# Exploring replacements in a nanobody against a BrnT family toxin

The target is a BrnT family toxin from Candidatus Gottesmanbacteria bacterium.

Target sequence: MTLKPGIVSFDWDEGNLDKSRRKHGVTPEEAESVFSDEEGFVLPDERHSDQEERQVLFGKSDRQRHLFVVFTIRDSTVRIISARGMHRKEIVKYETIKKDTDV

Starting nanobody, numbered sequentially along the chain: QVQLVESGGGLVQAGGSLRLSCTASGYAFRRQVMAWYRQAPGKERELVAAIFPAGITIYADSVKGRFTISRDNTKNTVSLQMDSLKPEDTAVYYCNAVIFGDRGVKVEDFWGQGTQVTVSS

Here is the predicted structure of the unmutated complex.
């Protein structure tokens, strides 16, 4: 088996690697863990340009923090733009949606 | 040890539909990104669709609007619903599970043996 171009991955470089840690105390690893939250949900980020469609993932990290993660998808790659703690209204929305999707 | 087993391939007429399934054994899908890739004769293997545990999906441009990836963690199954099939979709389709380590570095990925999809005109 070989990992070749067009395989799903996370994209990290100087522009995003430590940004959220410095601004918000969220490491790359914690931000990535939010993508494993089965109860997470995604909304479009309505205020950004057409060139790069941004989305927001609302989810809980592996440290049980409610995070608001802005990301984009390019060529099978997830690029995390920023990650921060959710505001109170966002936490309420997350917990409300979580209840509604429980079986 | 993860094993991925695909099913649901076959021969179908253009405009038709198929549903591929991939079942993992060995352990649950909790942290893996699941994906479908395909390889047509004389071409490189290409991503068709992927789905994260949080439900985020990625689709190749060539299949957007026609294919739908989904996952069922209770059955350890990922599925690909393929509608409006075209002869260009003819390929072997492979199930893939990826485990990421720190900073998106892939630790391991697993591949099924593949299932043939043939779309006749």
């Amino acid at each position: 088996m070989t990992l070749k171009p067009g395989i799903v991955s996370f994209d990290w470089d100087e522009g995003n690697l430590d940004k959220s840690r410095r601004k918000h105390g969220v490491t790359p690893e914690e931000a990535e863990s939010v993508f494993s939250d089965e109860e997470g949900f995604v909304l479009p980020d309505e205020r950004h340009s057409d060139q790069e469609e941004r989305q927001v993932l609302f989810g809980k990290s592996d440290r049980q923090r409610h995070l608001f993660v802005v990301f984009t998808i390019r060529d099978s790659t997830v690029r995390i733009i920023s990650a921060r703690g959710m505001h109170r209204k966002e936490i309420v929305k997350y917990e409300t949606i979580k209840k509604d999707t429980d079986v | 040890q993860v094993q991925l087993v695909e099913s649901g391939g076959g021969l179908v007429q253009a405009g038709g539909s198929l549903r591929l399934s991939c079942t993992a054994s060995g352990y649950a899908f909790r942290r893996q990104v699941m994906a479908w890739y395909r390889q047509a004769p004389g071409k490189e293997r290409e991503l068709v669709a992927a789905i994260f545990p949080a439900g985020i999906t990625i689709y190749a441009d060539s299949v957007k609007g026609r294919f739908t990836i989904s996952r069922d963690n209770t059955k350890n199954t990922v599925s690909l619903q393929m509608d409006s099939l075209k002869p260009e979709d003819t390929a072997v389709y492979y199930c893939n599970a990826v485990i990421f380590g720190d900073r998106g570095v892939k630790v391991e990925d697993f591949w099924g043996q593949g299932t043939q999809v043939t779309v006749s005109s």

Every structure and effect on binding here comes from computation, not experiment.

## Step 1: A54S and G101S

The short version for A54S with G101S: likely much worse binding than the starting design, which remains the incumbent. Binder A54, in CDR2, rests against target F35, and their backbones share a hydrogen bond. G101, in CDR3, only grazes target E32. A polar hydroxyl may suit the spot beside F35 poorly, but the variant cannot be placed reliably enough to tell.

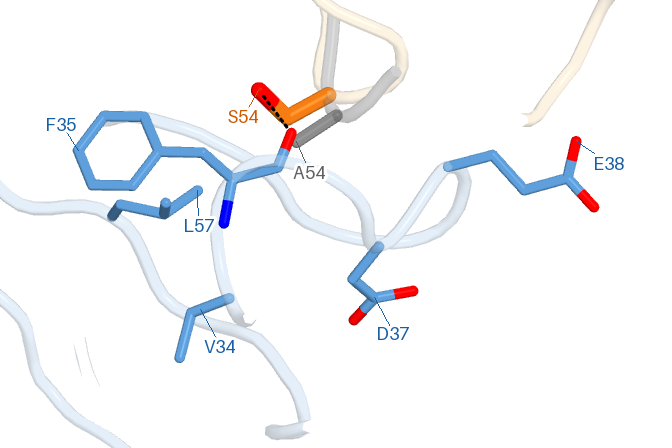
A54S near target V34, F35 and L57, with the old side chain gray, the new one orange and target residues blue. Here and below, any dashes link polar atoms that lie close in one sampled model; some don't hold up in repeat predictions, and the text doesn't count them.

## Step 2: P53S, I56M and F100M

With these replacements applied, binding is presumably much reduced. In the incumbent's CDR2, P53 meets target S36, and I56 sits among target F35, V42, L57 and F71. CDR3's F100 covers target V8, S9 and F10. No dependable binding mode emerges, perhaps because all three new residues are more flexible.

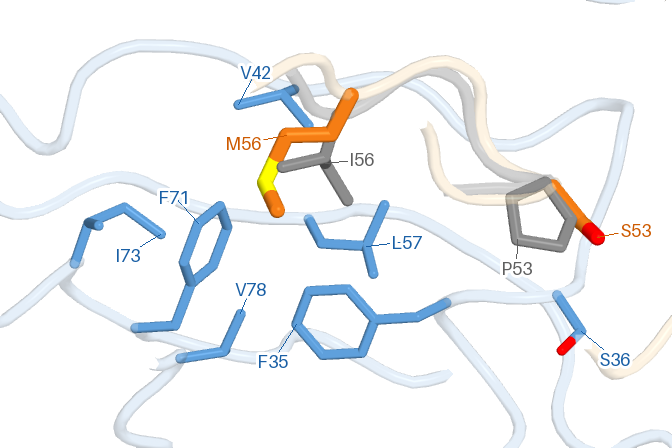
I56M and P53S with target F35, S36, V42, L57 and F71.

## Step 3: F52L and K106R

Now, when it comes to F52L with K106R, predicted binding gets far worse. CDR2's F52 lies against a hydrophobic cluster of target V8, F10, F35 and V78, while CDR3's K106 just brushes target I7 and V8. Losing the ring is the more plausible cause, although the variant's placement is too uncertain to confirm it.

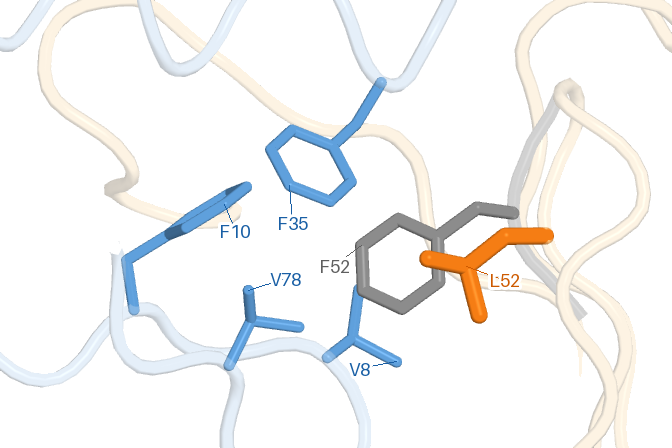
F52L among target V8, F10, F35 and V78.

## Step 4: A54K and F100Y

Relative to the incumbent, A54K with F100Y is expected to bind far worse. Lysine brings length and charge to alanine's place beside target F35, and tyrosine adds a hydroxyl to the ring covering target V8 through F10. Either could disturb the fit, and there is no trustworthy complex to inspect.

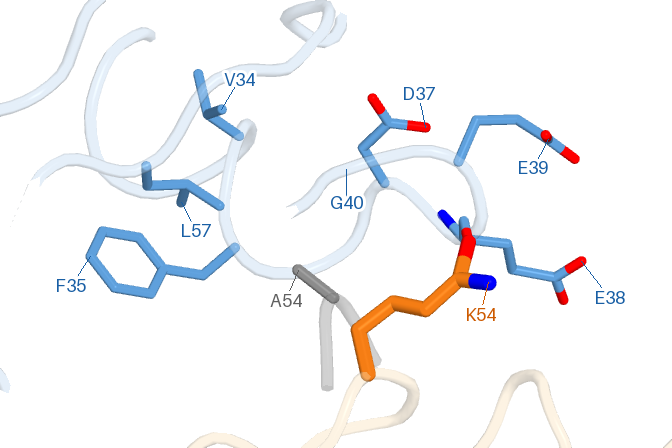
A54K near target F35, D37, E38 and L57.

## Step 5: I58R and G104A

The I58R/G104A variant shows sharply reduced predicted binding. CDR2's I58 contacts target I73 and S76, and the backbone of CDR3's G104 hydrogen-bonds to target E32. The new contacts are unclear, but a charge may be unwelcome beside I73, and alanine may restrict the loop's shape.

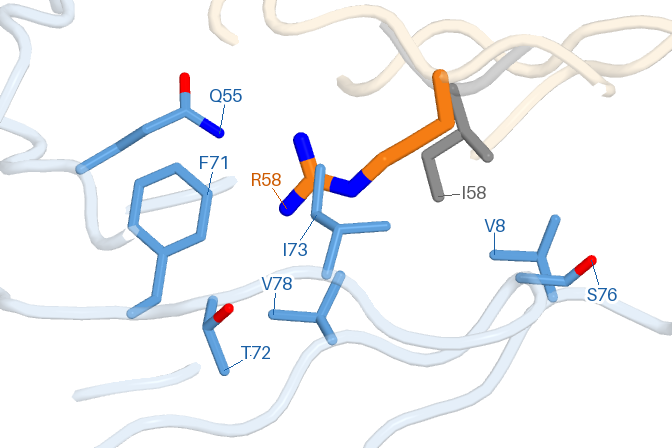
I58R, laid onto the earlier design's pose, near target F71, I73 and S76.

## Step 6: F52Y and F100Y

The short version for this pair: likely worse binding. Binder Y52 keeps the phenylalanine's neighbors. Y100 stays on target V8 and hydrogen-bonds to its backbone, but lets go of S9 and F10. Binder V33 also reaches target V8, and binder Y37 bonds to the backbone of target I7. These gains apparently fail to repay the lost packing or the cost of accommodating the hydroxyls.

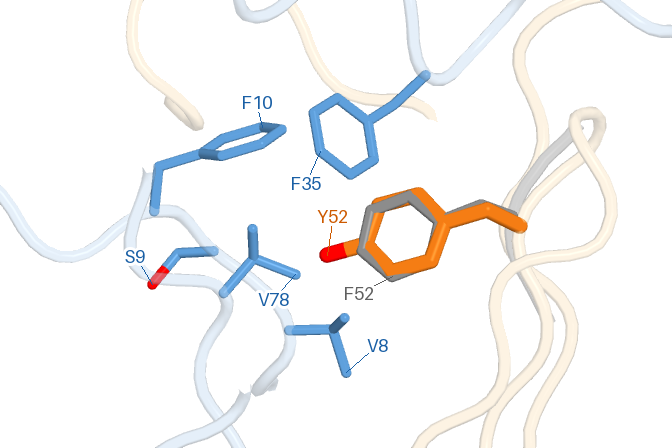
F52Y with target V8, F10, F35 and V78.

## Step 7: F100Y and G104M

With F100Y and G104M applied, binding is presumably reduced. The nanobody shifts, leaving Y100 only skimming target I7 and V8. M104 lies against target E32 and S33 but lacks glycine's backbone hydrogen bond. Binder R30 and Y37 gain contact with target E38 and G6, respectively, which seems too little compensation.

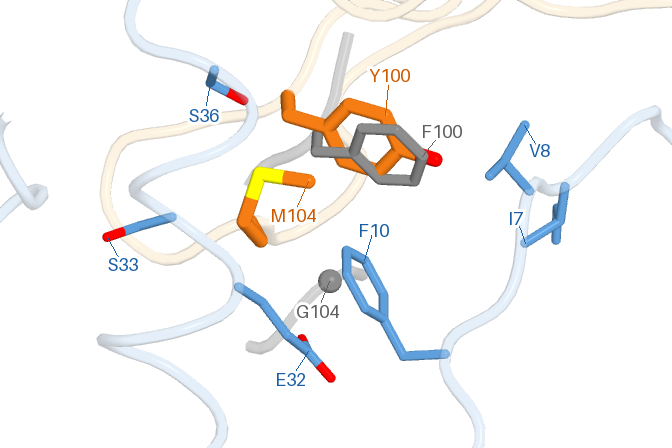
G104M and F100Y near target I7, V8, E32 and S33, with the old binder laid onto the new pose.

## Step 8: A28G and V98F

When it comes to A28G with V98F, predicted binding gets better, and this becomes the incumbent. In CDR3, V98 has no lasting target contact, whereas the larger F98 reaches target V8. Framework Y37 also gains a hydrogen bond to the backbone of target G6. CDR1 position 28 stays off the interface, so added hydrophobic contact is the likelier explanation, though neither replacement is tested alone.

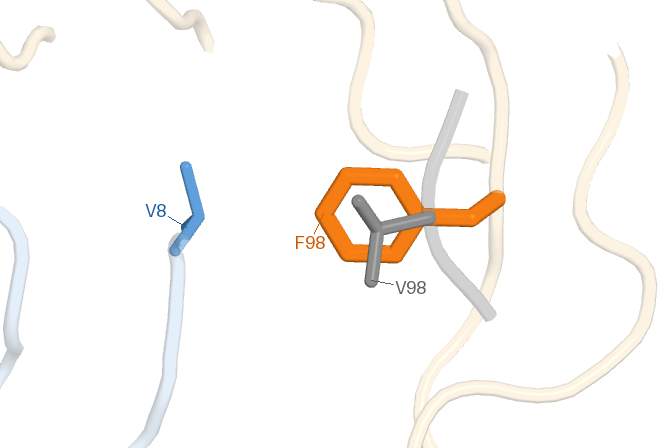
V98F beside target V8.

## Step 9: A50V and D102Y

Relative to the new incumbent, A50V with D102Y is predicted to bind worse. CDR2's V50 firms up alanine's faint contact with target V8. In CDR3, Y102 rests on target E29, removing a pairing of like charges. Both look helpful, yet framework L47 loses target S76. Crowding near V8 is possible, but the contacts do not settle it.

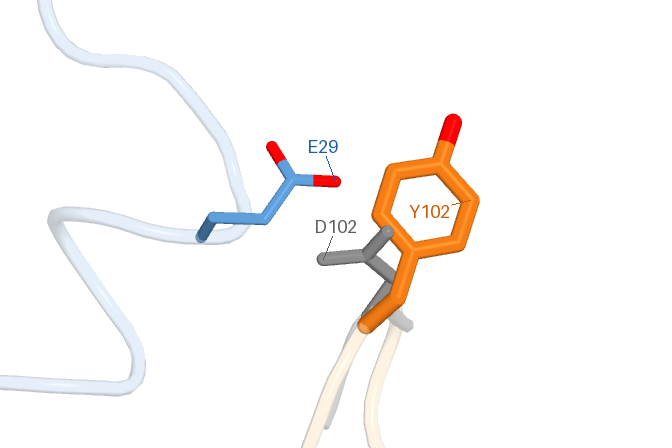
D102Y beside target E29.

## Step 10: F100H and G101D

The F100H/G101D variant shows greatly reduced modelled binding. Neither new residue holds on to the target, so F100's coverage of target V8 through F10 disappears. Binder G104 also loses its bond to target E32. Histidine may be too polar here, and aspartate introduces negative charge where glycine grazed that same glutamate.

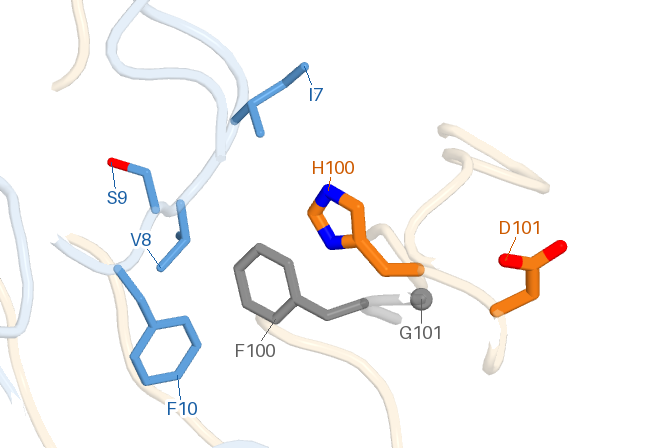
F100H and G101D with target I7, V8, S9 and F10.

## Step 11: D102S and R103M

The short version for D102S with R103M: likely little change, so the incumbent stays. Binder S102 swaps charge repulsion for a hydrogen bond to target E29. Where the incumbent's R103 makes only glancing contacts, M103 settles against target W12, L17, P28 and E29, and its backbone bonds to E32. Binder L47 loses target S76, however, and the extra CDR3 contacts bring no net predicted benefit.

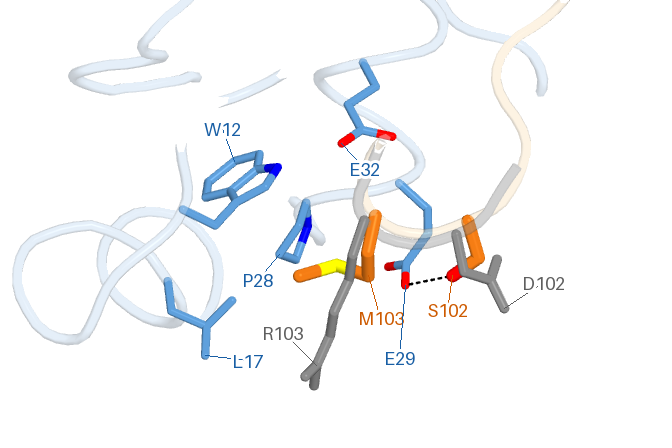
R103M and D102S with target W12, L17, P28, E29 and E32.

## Step 12: A54T, F100L and K106D

With these three applied, binding is presumably far weaker. The nanobody docks differently, and T54 loses alanine's hold on target F35. L100 now meets target D45, V56 and F68, while D106 hydrogen-bonds to target H87 but sits near the negative E90. The move suggests that the original site no longer suits this binder.

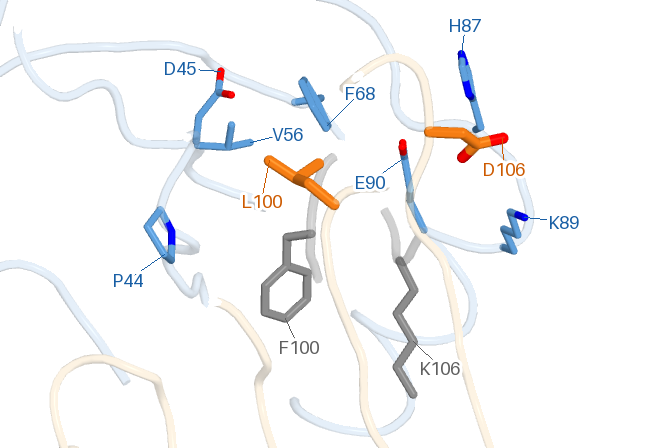
F100L and K106D near target D45, V56, F68, H87 and E90, with the old binder laid onto the new pose.

## Step 13: R30Y, R31E and K106H

As for R30Y, R31E and K106H, expected binding gets far worse. CDR1's R30 forms a salt bridge with target E38, while R31 brushes target S36 and K106 skims target I7 and V8. The variant finds no convincing placement. Removing positive charges and adding a negative one plausibly hurts beside an acidic part of the target.

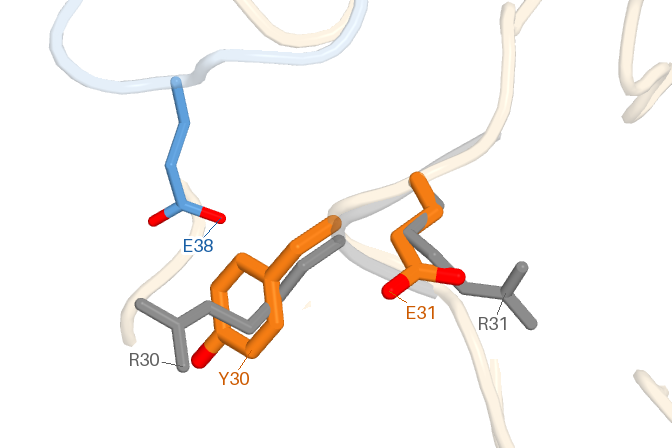
R31E and R30Y, laid onto the earlier design's pose, with target E38.

## Step 14: A50P and G101S

Relative to the incumbent, this pair is expected to bind much worse. Binder P50 contacts target V8 more fully than alanine does, but S101 has no steady partner. Binder L47 loses target S76, and binder G104 loses its bond to target E32. Adding proline and removing glycine both restrict the backbone, which may explain these losses elsewhere.

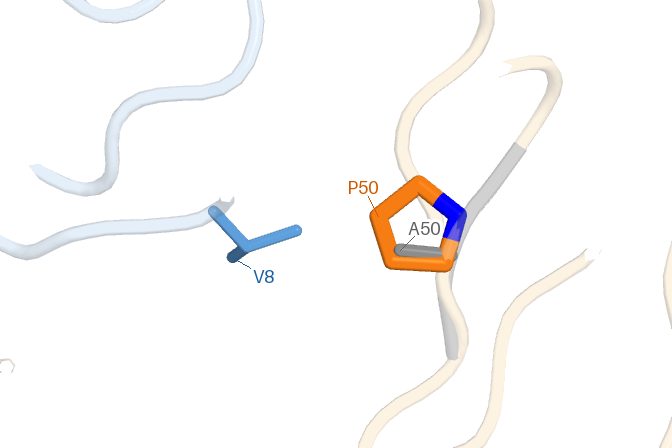
A50P beside target V8.

## Step 15: I56V and K106R

The I56V/K106R variant shows improved predicted binding and becomes the incumbent. The shorter V56 keeps target F35 and F71 while giving up V42 and L57, and binder A54 now reaches target L57. R106 only brushes target I7 and V8, as lysine does, and binder G104's bond to target E32 is lost. Valine may let CDR2 sit closer, though the credit cannot be divided. The result also points toward F52L as the problem in step 3.

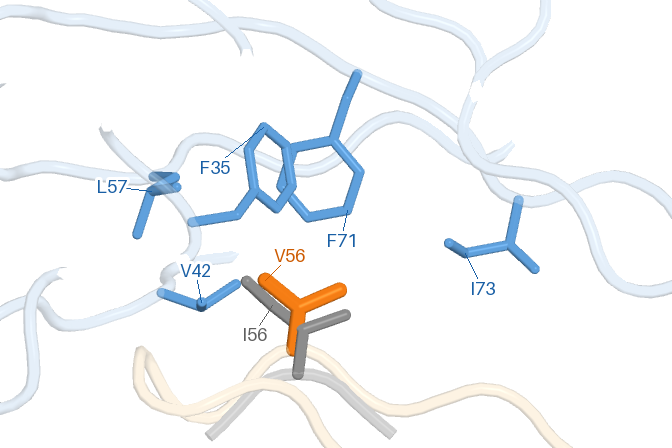
I56V with target F35, V42, L57 and F71.

## Step 16: R31H, F52M and F98Y

The short version for this trio: likely much worse binding. Binder M52 retains target F10, F35 and V78 but loses V8. H31 stays peripheral, and Y98 still meets target V8. Binder I58 and R103 even gain contacts with target V8 and E32, respectively. The missing ring at 52 is a reasonable suspect, but the contacts hardly explain so large a drop.

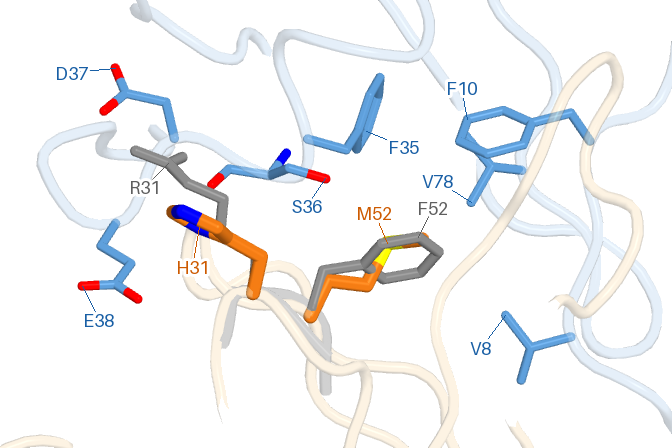
F52M and R31H with target V8, F10, F35, S36, E38 and V78.

## Step 17: Q32K, T57L and D109E

With these replacements applied, binding is presumably enhanced, and all three carry forward. Binder positions 32 (CDR1) and 109 (CDR3) have no persistent target contact before or after, and binder position 57 (CDR2) only grazes target I73 either way. Binder F52 actually loses target F10. The contacts leave this gain unexplained, though lysine might help through longer-range attraction to the target's acidic residues.

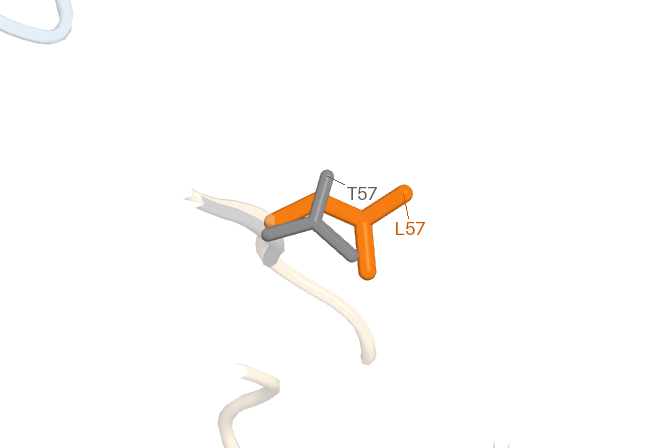
T57L, with no target residue close enough to be drawn.

## Step 18: V56I, G104R and R106K

Now, when it comes to V56I, G104R and R106K, computed binding gets far worse. In the current incumbent, R106 lies along target I7 and hydrogen-bonds to the backbone of V8, whereas lysine scarcely reaches either. Binder Y37 also loses target G6. I56 regains target V42 and L57, and R104 trades glycine's faint touch on target E32 for W12. The looser hold on target G6 through V8 may outweigh both gains.

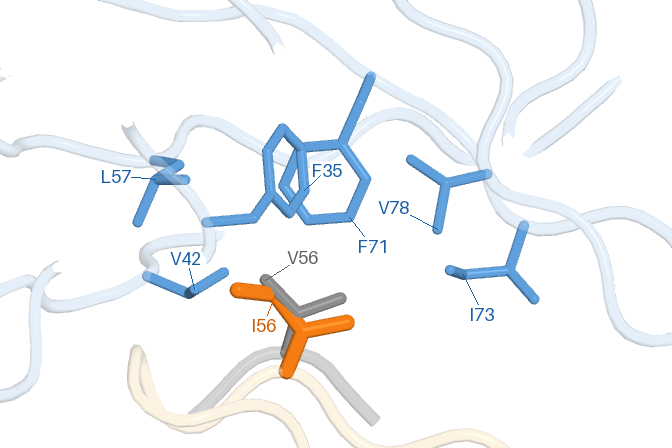
V56I with target F35, V42, L57 and F71.

## Step 19: V56L and F100N

Relative to the incumbent, V56L with F100N is predicted to bind far worse. L56 keeps target F35 and F71 and adds I73, but the small, polar N100 retains only target F10. Binder Y37 and L47 both lose target G6. Contacts gained elsewhere, including a bond from Y37 to the backbone of target V8, seemingly cannot make up for those losses.

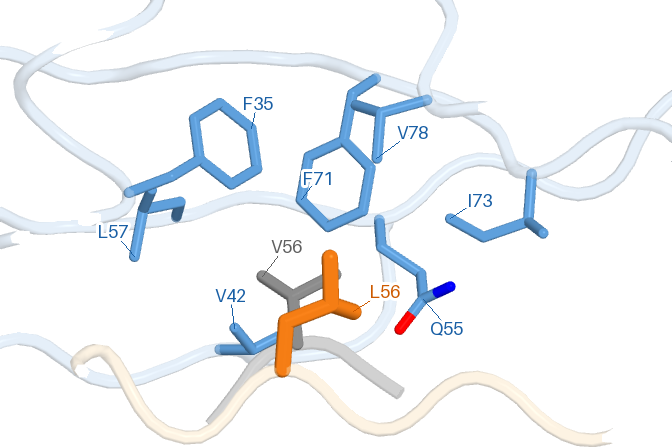
V56L with target F35, F71 and I73.

## The resulting design

The best design is the incumbent from step 17, carrying A28G, Q32K, I56V, T57L, V98F, K106R and D109E. It is predicted to bind far better than the start, with a confidently modelled interface.

Final sequence: QVQLVESGGGLVQAGGSLRLSCTASGYGFRRKVMAWYRQAPGKERELVAAIFPAGVLIYADSVKGRFTISRDNTKNTVSLQMDSLKPEDTAVYYCNAFIFGDRGVRVEEFWGQGTQVTVSS

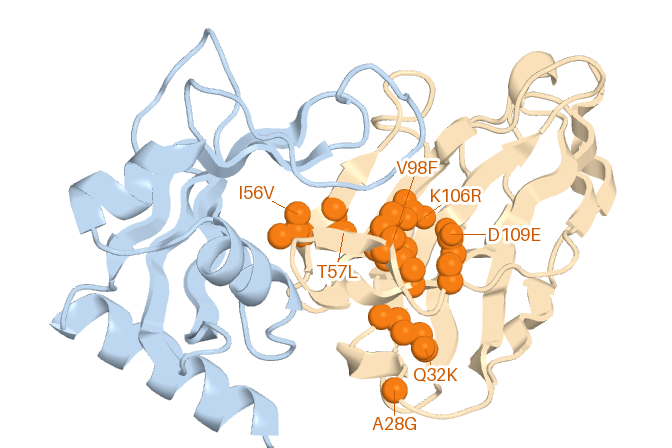
The whole final complex, with the target pale blue, the binder pale orange and side chains that differ from the start as orange spheres.

## What this target wants from a binder

The predictions favor covering the target's G6 to F10 loop with hydrophobic side chains while hydrogen-bonding to its backbone. Binder L47, F52, F98 and F100 converge on target V8, and Y37 and R106 supply the hydrogen bonds. Phenylalanine looks preferable at 52 and 100, since every variant replacing either fares worse, even with tyrosine. Because replacements always come in groups, these preferences are inferences.

Around target F35, F71 and I73, the predictions favor a compact, nonpolar CDR2, with alanine at 54, valine at 56 and isoleucine at 58. Nearby, binder P53 rests on target S36, and a positive R30 pairs with target E38.

The modelled results argue against polar or charged replacements at binder 54 and 58, larger residues at 50, loss of CDR1's positive charge, and replacing the glycines at 101 and 104. They also discourage adding peripheral contacts, such as those near target W12 and E29, at the expense of the fit around V8 and F35.